# Fitting a nanobody to a lysine-rich face of a rhodanese domain

Lysine is an awkward residue to bind, with a charged tip that needs water or a polar partner and a flexible, greasy stem. This site on a Dethiosulfovibrio rhodanese domain protein sets several lysines beside exposed hydrophobic residues, so a binder has to accommodate both.

Target sequence: MTAINTKEFCKLMKQEGTFIVDVREAEQYADAHIKNAFNIPSDEVIECSDDLPKEEKILVVCGDGETSKTIAEELKGKGFDASYLEGGIEKGWKAFKLPTAHSCAT

Starting nanobody: QVQLVESGGGLVQAGGSLRLSCAASRSIFSFLFIGWYRQAPGKQRELVADIMIDGDTKYADSVKGRFTIARDNAKNTAYLQMNSLKPEDTAVYYCNALLIDDDLPELWGQGTQVTVSS

Here is the predicted structure of the unmutated complex.
Amino acid sequence: MTAINTKEFCKLMKQEGTFIVDVREAEQYADAHIKNAFNIPSDEVIECSDDLPKEEKILVVCGDGETSKTIAEELKGKGFDASYLEGGIEKGWKAFKLPTAHSCAT
Amino acid sequence: QVQLVESGGGLVQAGGSLRLSCAASRSIFSFLFIGWYRQAPGKQRELVADIMIDGDTKYADSVKGRFTIARDNAKNTAYLQMNSLKPEDTAVYYCNALLIDDDLPELWGQGTQVTVSS
Repeated sequence: MTAINTKEFCKLMKQEGTFIVDVREAEQYADAHIKNAFNIPSDEVIECSDDLPKEEKILVVCGDGETSKTIAEELKGKGFDASYLEGGIEKGWKAFKLPTAHSCAT
Repeated sequence: QVQLVESGGGLVQAGGSLRLSCAASRSIFSFLFIGWYRQAPGKQRELVADIMIDGDTKYADSVKGRFTIARDNAKNTAYLQMNSLKPEDTAVYYCNALLIDDDLPELWGQGTQVTVSS
């Protein structure tokens, strides 16, 4: 079971040892994303999985949760501790009015 | 700085009732969730009840039907009504919340003792 709900996602992201990966296209990520998430589009994330922290819990997000479910399951098959946000950014984040960031250098 | 403020604990006879309150020290925030964990001597801290901003509630099986969580969103406050208390409910009850502000940590209260005598 790789699905986690909004409550558990938010608790995990406040803890040390988590890594949030947003698998949407760069334009969608730049427009609005979860703070501190790294963008690795879905067609790259499995091929580049050696760059993911093996010792951290990987939290995968996408727009509606479907692609991130698939990616999280594939990463688990490679030995990662991976989970995905149920409902994705739309239903699992924005529907709760949680804040988003955009790609701005600070 | 934001703190959780707990009240309502104490000593009560078995079968009695208590109501716990938990609120953020500043009412300008909305919570994503707020609720209670408890820890009895020699045991691990366990979830008692919580309520999400959308109204979804969860209860430990041991308290279902006896405890009720409710919230007042205008005050960022949750209430835990504890009825039909048993000696097994004796524990320190910790308020736990996450506010909608991703710069704030998950919050814990200092705990309030609930003691149920037989």

All structures and binding changes here were computed, and none was checked by experiment. Numbering runs sequentially along each chain, with no antibody scheme. Each trial began from the best design so far, called the parent sequence.

## Trial 1: L32R

Binder L32, in CDR1, rested against target T6, C10 and F96. Against the parent sequence, L32R lost heavily on predicted affinity. No reliable complex emerged, plausibly because a long, charged side chain suited this largely nonpolar patch poorly.

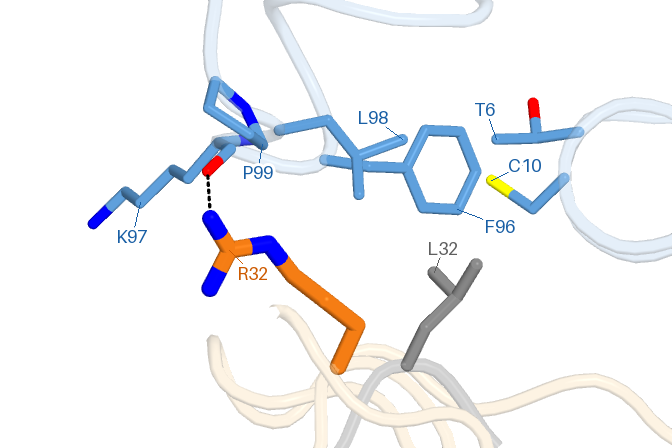
L32R near target T6, C10 and F96, with the old side chain gray, the new one orange and target residues blue. In every panel, a dashed line is a polar contact in that particular model; only those that persist from model to model count as bonds in the text.

## Trial 2: L98R/L104F

In CDR3, binder L98 touched target C10 and K14, while L104 made a backbone hydrogen bond to K14. L98R/L104F was expected to weaken binding greatly. The variant could not be placed with confidence. Arginine beside a lysine may have been repelled, but the bulkier phenylalanine could also have contributed.

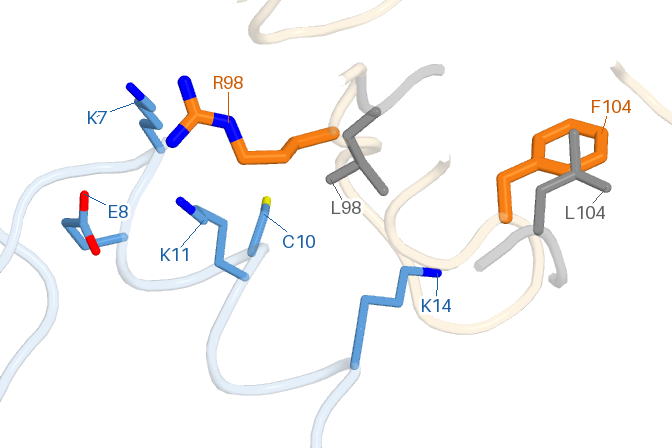
L98R/L104F overlaid on the parent pose, near target C10 and K14.

## Trial 3: L32M

L32M kept a hydrophobic residue where leucine met target T6, C10 and F96. Modelled engagement waned sharply, leaving no dependable pose. Taken with L32R, this suggested that leucine's branched shape mattered beyond its hydrophobicity.

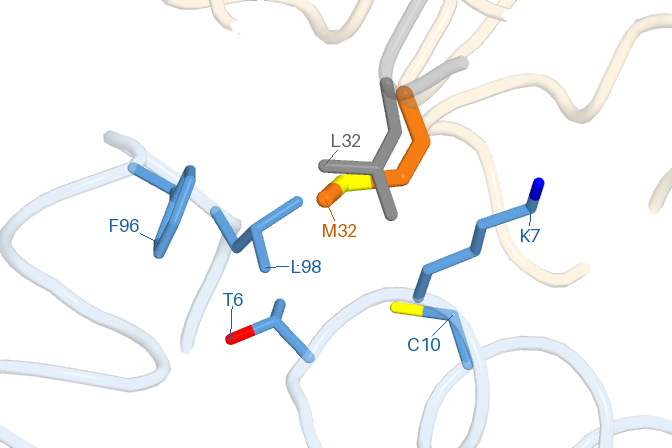
L32M near target T6, C10 and F96.

## Trial 4: F33E

Binder F33, in CDR1, lay against target K7 and K11. The F33E variant was predicted to bind far more weakly than the parent sequence. Its placement was uncertain. Although an acid can pair with lysine, it probably could not replace a ring's broad contact with the lysine stems.

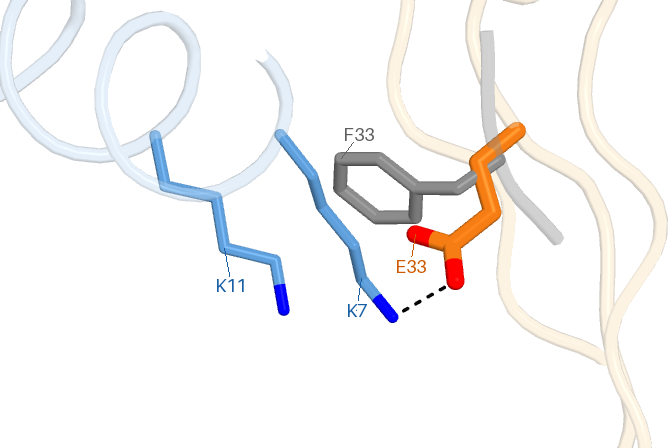
F33E with target K7 and K11.

## Trial 5: I100S/L104E

These replacements made two CDR3 residues polar: I100, which touched target L98, and L104, with its backbone bond to target K14. The variant lost to the parent sequence on computed affinity. It had no convincing pose, and losing nonpolar surface at either position could have been responsible.

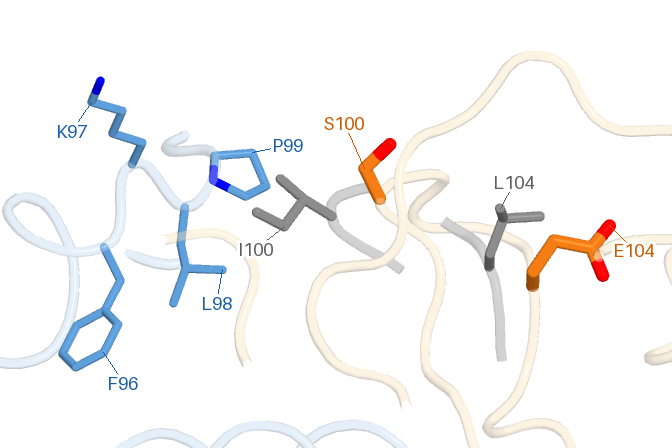
I100S/L104E near target L98 and P99.

## Trial 6: S30R/E106Y

Binder S30, in CDR1, had no stable contact, while E106, in CDR3, lay against target K11 and formed a salt bridge with it. S30R/E106Y was expected to improve binding, and it became the parent sequence.

Y106 lay across target K11 and K14, whereas R30 only grazed target K97. Binder L104 gained contact with target W93 and P99, a backbone bond to K14 passed from binder D102 to D103, and binder L98 lost touch with K14. The new ring and resettled loop seemed the likeliest explanation, though neither replacement was tested alone.

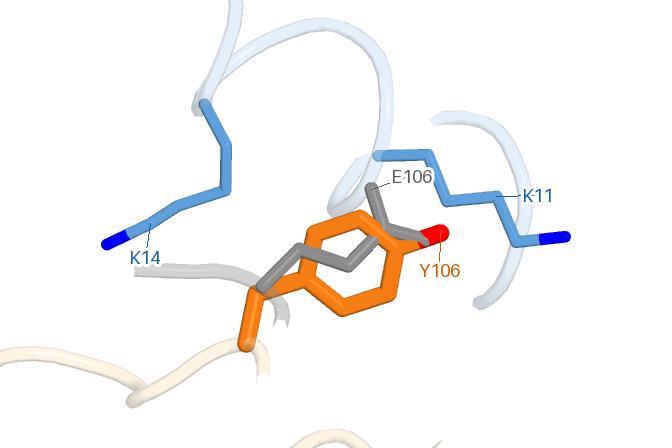
E106Y with target K11 and K14.

## Trial 7: D54W/D101Y/L104R

Binder D54, in CDR2, touched target F96, and D101, in CDR3, brushed target P99. Binder L104 nestled against target M13, W93 and P99. With all three replaced, predicted engagement fell steeply and no pose was trustworthy. Arginine in that hydrophobic cluster was one suspect, and crowding by the new rings another.

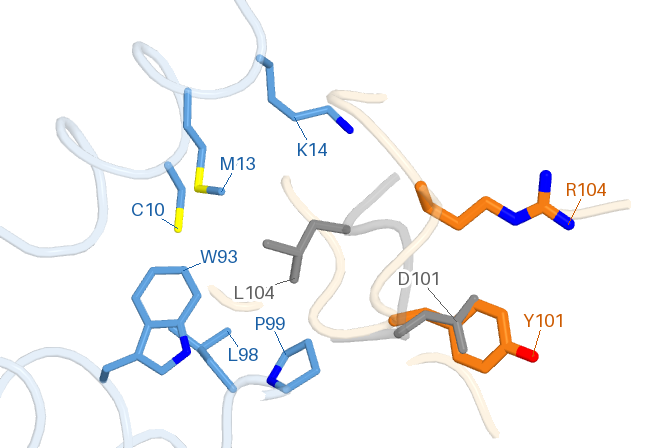
L104R and D101Y overlaid on the parent pose, near target M13, W93 and P99.

## Trial 8: F33E/K58Q/Y106Q

Binder F33 and Y106 together covered target K7, K11 and K14, while binder K58, in CDR2, just reached K7. The triple variant was predicted to bind much more weakly than the parent sequence. No clear binding mode remained. F33E had done as much alone, so little could be learned about the glutamines.

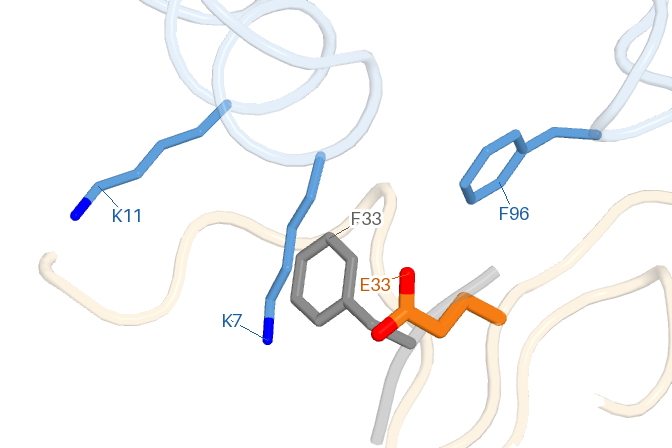
F33E near target K7, K11 and F96.

## Trial 9: M52I/D102Y/Y106F

Binder M52, in CDR2, contacted target K7 and F96, D102 skimmed target P99, and Y106 met target K11 and K14. The variant lost badly on predicted affinity. Without a credible pose, the effects of branching at 52, a ring replacing an acid at 102 and a missing hydroxyl at 106 remained obscure.

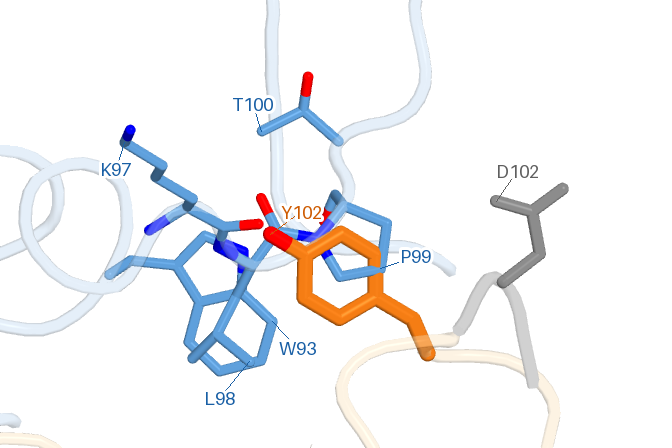
D102Y overlaid on the parent pose, near target W93 and P99.

## Trial 10: K58D

K58D reversed the charge of the binder lysine that skirted target K7. It was expected to improve binding and was carried forward.

D58 formed a salt bridge with K7, so the gain probably came from turning repulsion into attraction. Binder D50 also gained a salt bridge to target K11, binder L98 traded target C10 for K14, and Y106 lost its K11 contact.

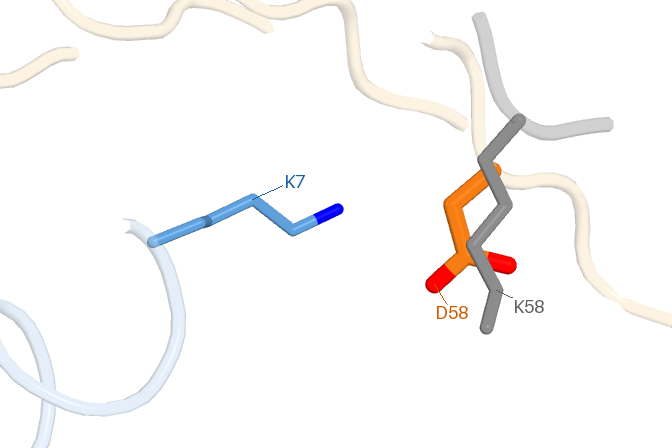
K58D with target K7.

## Trial 11: L98W

L98W enlarged the binder leucine resting on target K14. Computed engagement dropped sharply, and the complex was poorly defined. The rigid indole was probably too large for this space.

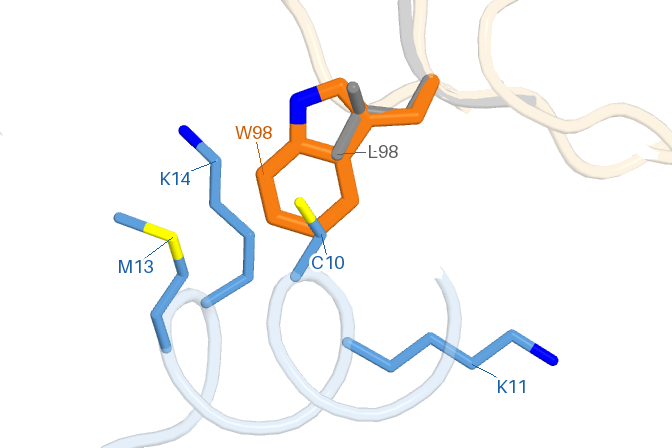
L98W overlaid on the parent pose, near target C10 and K14.

## Trial 12: F33Y/I100P/Y106W

Binder F33 touched target K7 and K11, I100 touched target L98, and Y106 touched target K14. The variant was predicted to bind far more weakly than the parent sequence. It lacked a reliable pose. Proline may have distorted CDR3, or either enlarged aromatic may have fitted badly.

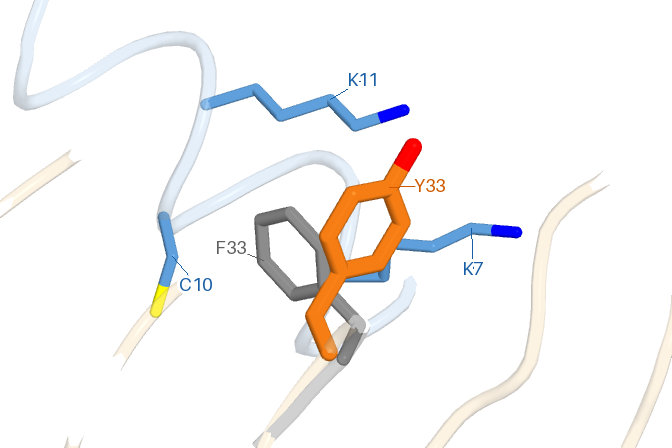
F33Y overlaid on the parent pose, near target K7, C10 and K11.

## Trial 13: F33R

F33R put arginine where the binder's ring met target K7 and K11. It lost by a wide margin on modelled affinity, with no well-supported complex. Both charges had now fared poorly here, pointing to loss of the ring, perhaps compounded this time by repulsion.

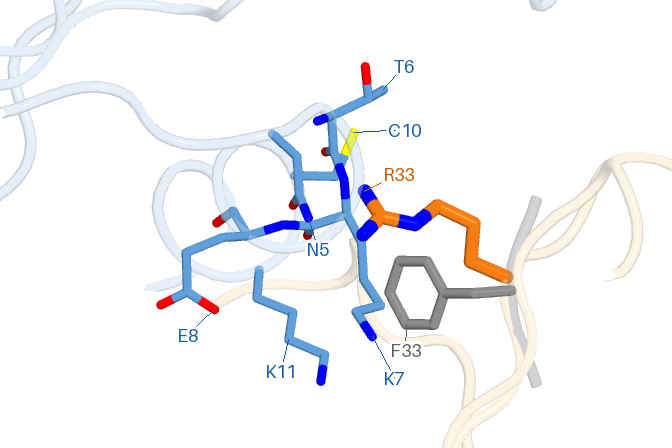
F33R overlaid on the parent pose, near target K7 and K11.

## Trial 14: D58N/D101N

This pair neutralized binder D58, which bridged to target K7, and D101, at the edge of target P99. D58N/D101N was expected to weaken binding. N58 only brushed K7, N101 stayed marginal, and binder L98 lost target K14. This fitted a useful salt bridge at 58, although the charge at 101 may also have mattered.

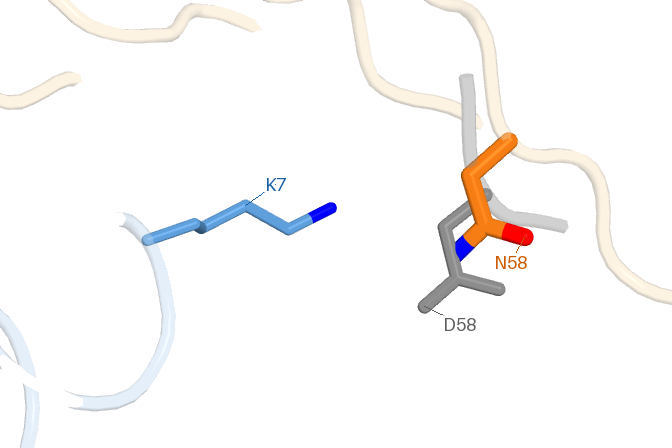
D58N with target K7.

## Trial 15: F33Y/D102N

Binder F33, against target K7 and K11, gained a hydroxyl, while D102, grazing target P99, lost its charge. Predicted engagement waned greatly, and no pose could be trusted. Both variants carrying F33Y had fared badly, hinting that the hydroxyl was unwelcome, but it was never tested alone.

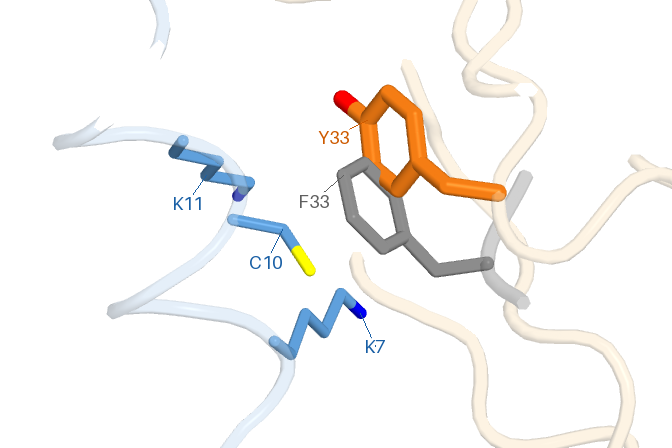
F33Y near target K7, C10 and K11.

## Trial 16: I28G/D58E/D102E

Binder I28, in CDR1, had no lasting contact, D58 paired with target K7, and D102 lightly touched target P99. The variant was predicted to bind more tightly than the parent sequence and took its place.

E58 kept the salt bridge despite lying near the like charge of target E8. G28 made no steady contact, and E102 remained peripheral. These contacts did not explain the gain, and no single replacement could be credited.

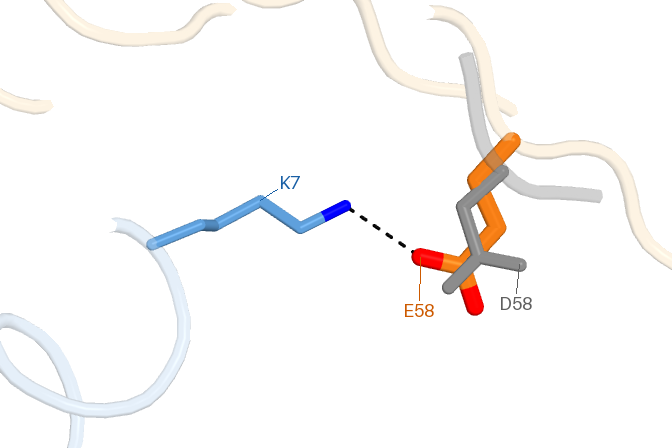
D58E with target K7.

## Trial 17: D54N/L99E

Binder D54 leaned on target F96, while L99, in CDR3, had no consistent target contact. The variant lost heavily on predicted affinity. Yet N54 still touched F96, and binder L32 and L98 gained target T6 and C10, respectively. The contacts left the loss unexplained.

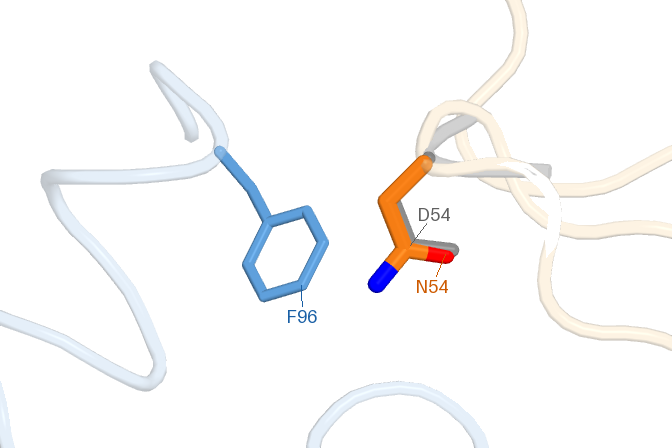
D54N with target F96.

## Trial 18: L98M

L98M gave the binder a more flexible side chain where leucine met target K14. It was expected to leave binding about as it was, and was not kept. M98 reached both target C10 and K14, suggesting room for a similarly sized nonpolar residue but little reward for the extra contact.

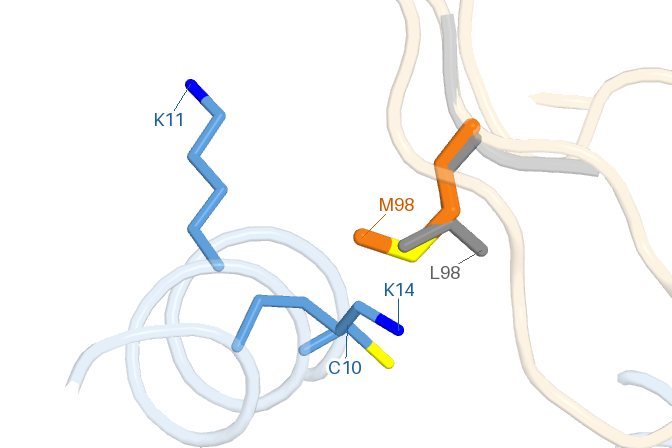
L98M near target C10, K11 and K14.

## Trial 19: D54N/L98M

This trial combined replacements at binder D54, on target F96, and binder L98, on target K14. Modelled engagement persisted essentially unchanged, and the parent sequence stayed. N54 kept F96, and M98 again added target C10. Since D54N was tolerated here, L99E became the likelier cause of the loss in trial 17, perhaps through an effect on CDR3 shape.

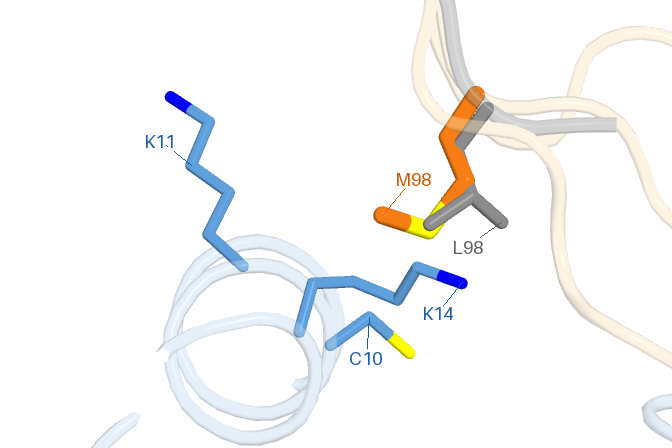
L98M beside target C10, K11 and K14.

## What this target wants from a binder

The best design carried I28G/S30R/K58E/D102E/E106Y. It had a confidently modelled interface and was predicted to bind far better than the start.

Final sequence: QVQLVESGGGLVQAGGSLRLSCAASRSGFRFLFIGWYRQAPGKQRELVADIMIDGDTEYADSVKGRFTIARDNAKNTAYLQMNSLKPEDTAVYYCNALLIDEDLPYLWGQGTQVTVSS

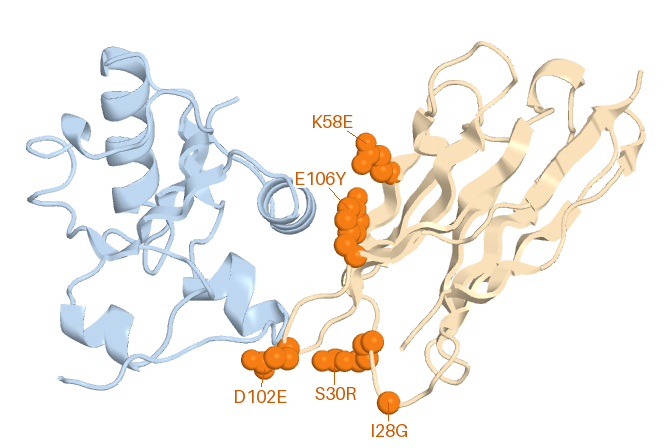
The final complex, with the target pale blue, the binder pale orange and side chains that differ from the start as orange spheres.

The predictions favored meeting the target's lysines with both rings and acids. Binder F33 lay on target K7 and K11, and Y106 on target K14. An acid at binder position 58 joined D50 in pairing with K7. Two untested binder residues completed the polar contacts: Y37 hydrogen-bonded to K11, and D103 bridged to target K35.

Elsewhere they favored moderately sized nonpolar side chains on the binder: leucine at 32 against target C10, F96 and L98, and leucine or methionine at 98 against K14. Binder M52 on F96, I100 on target L98, and L104 on target M13, W93 and P99 also looked worth keeping, though they were changed only in combinations.

The predictions argued against either charge at binder position 33, arginine or methionine at 32, tryptophan at 98 and lysine at 58. Less certainly, they also disfavored a charge at 104 or an acid at 99.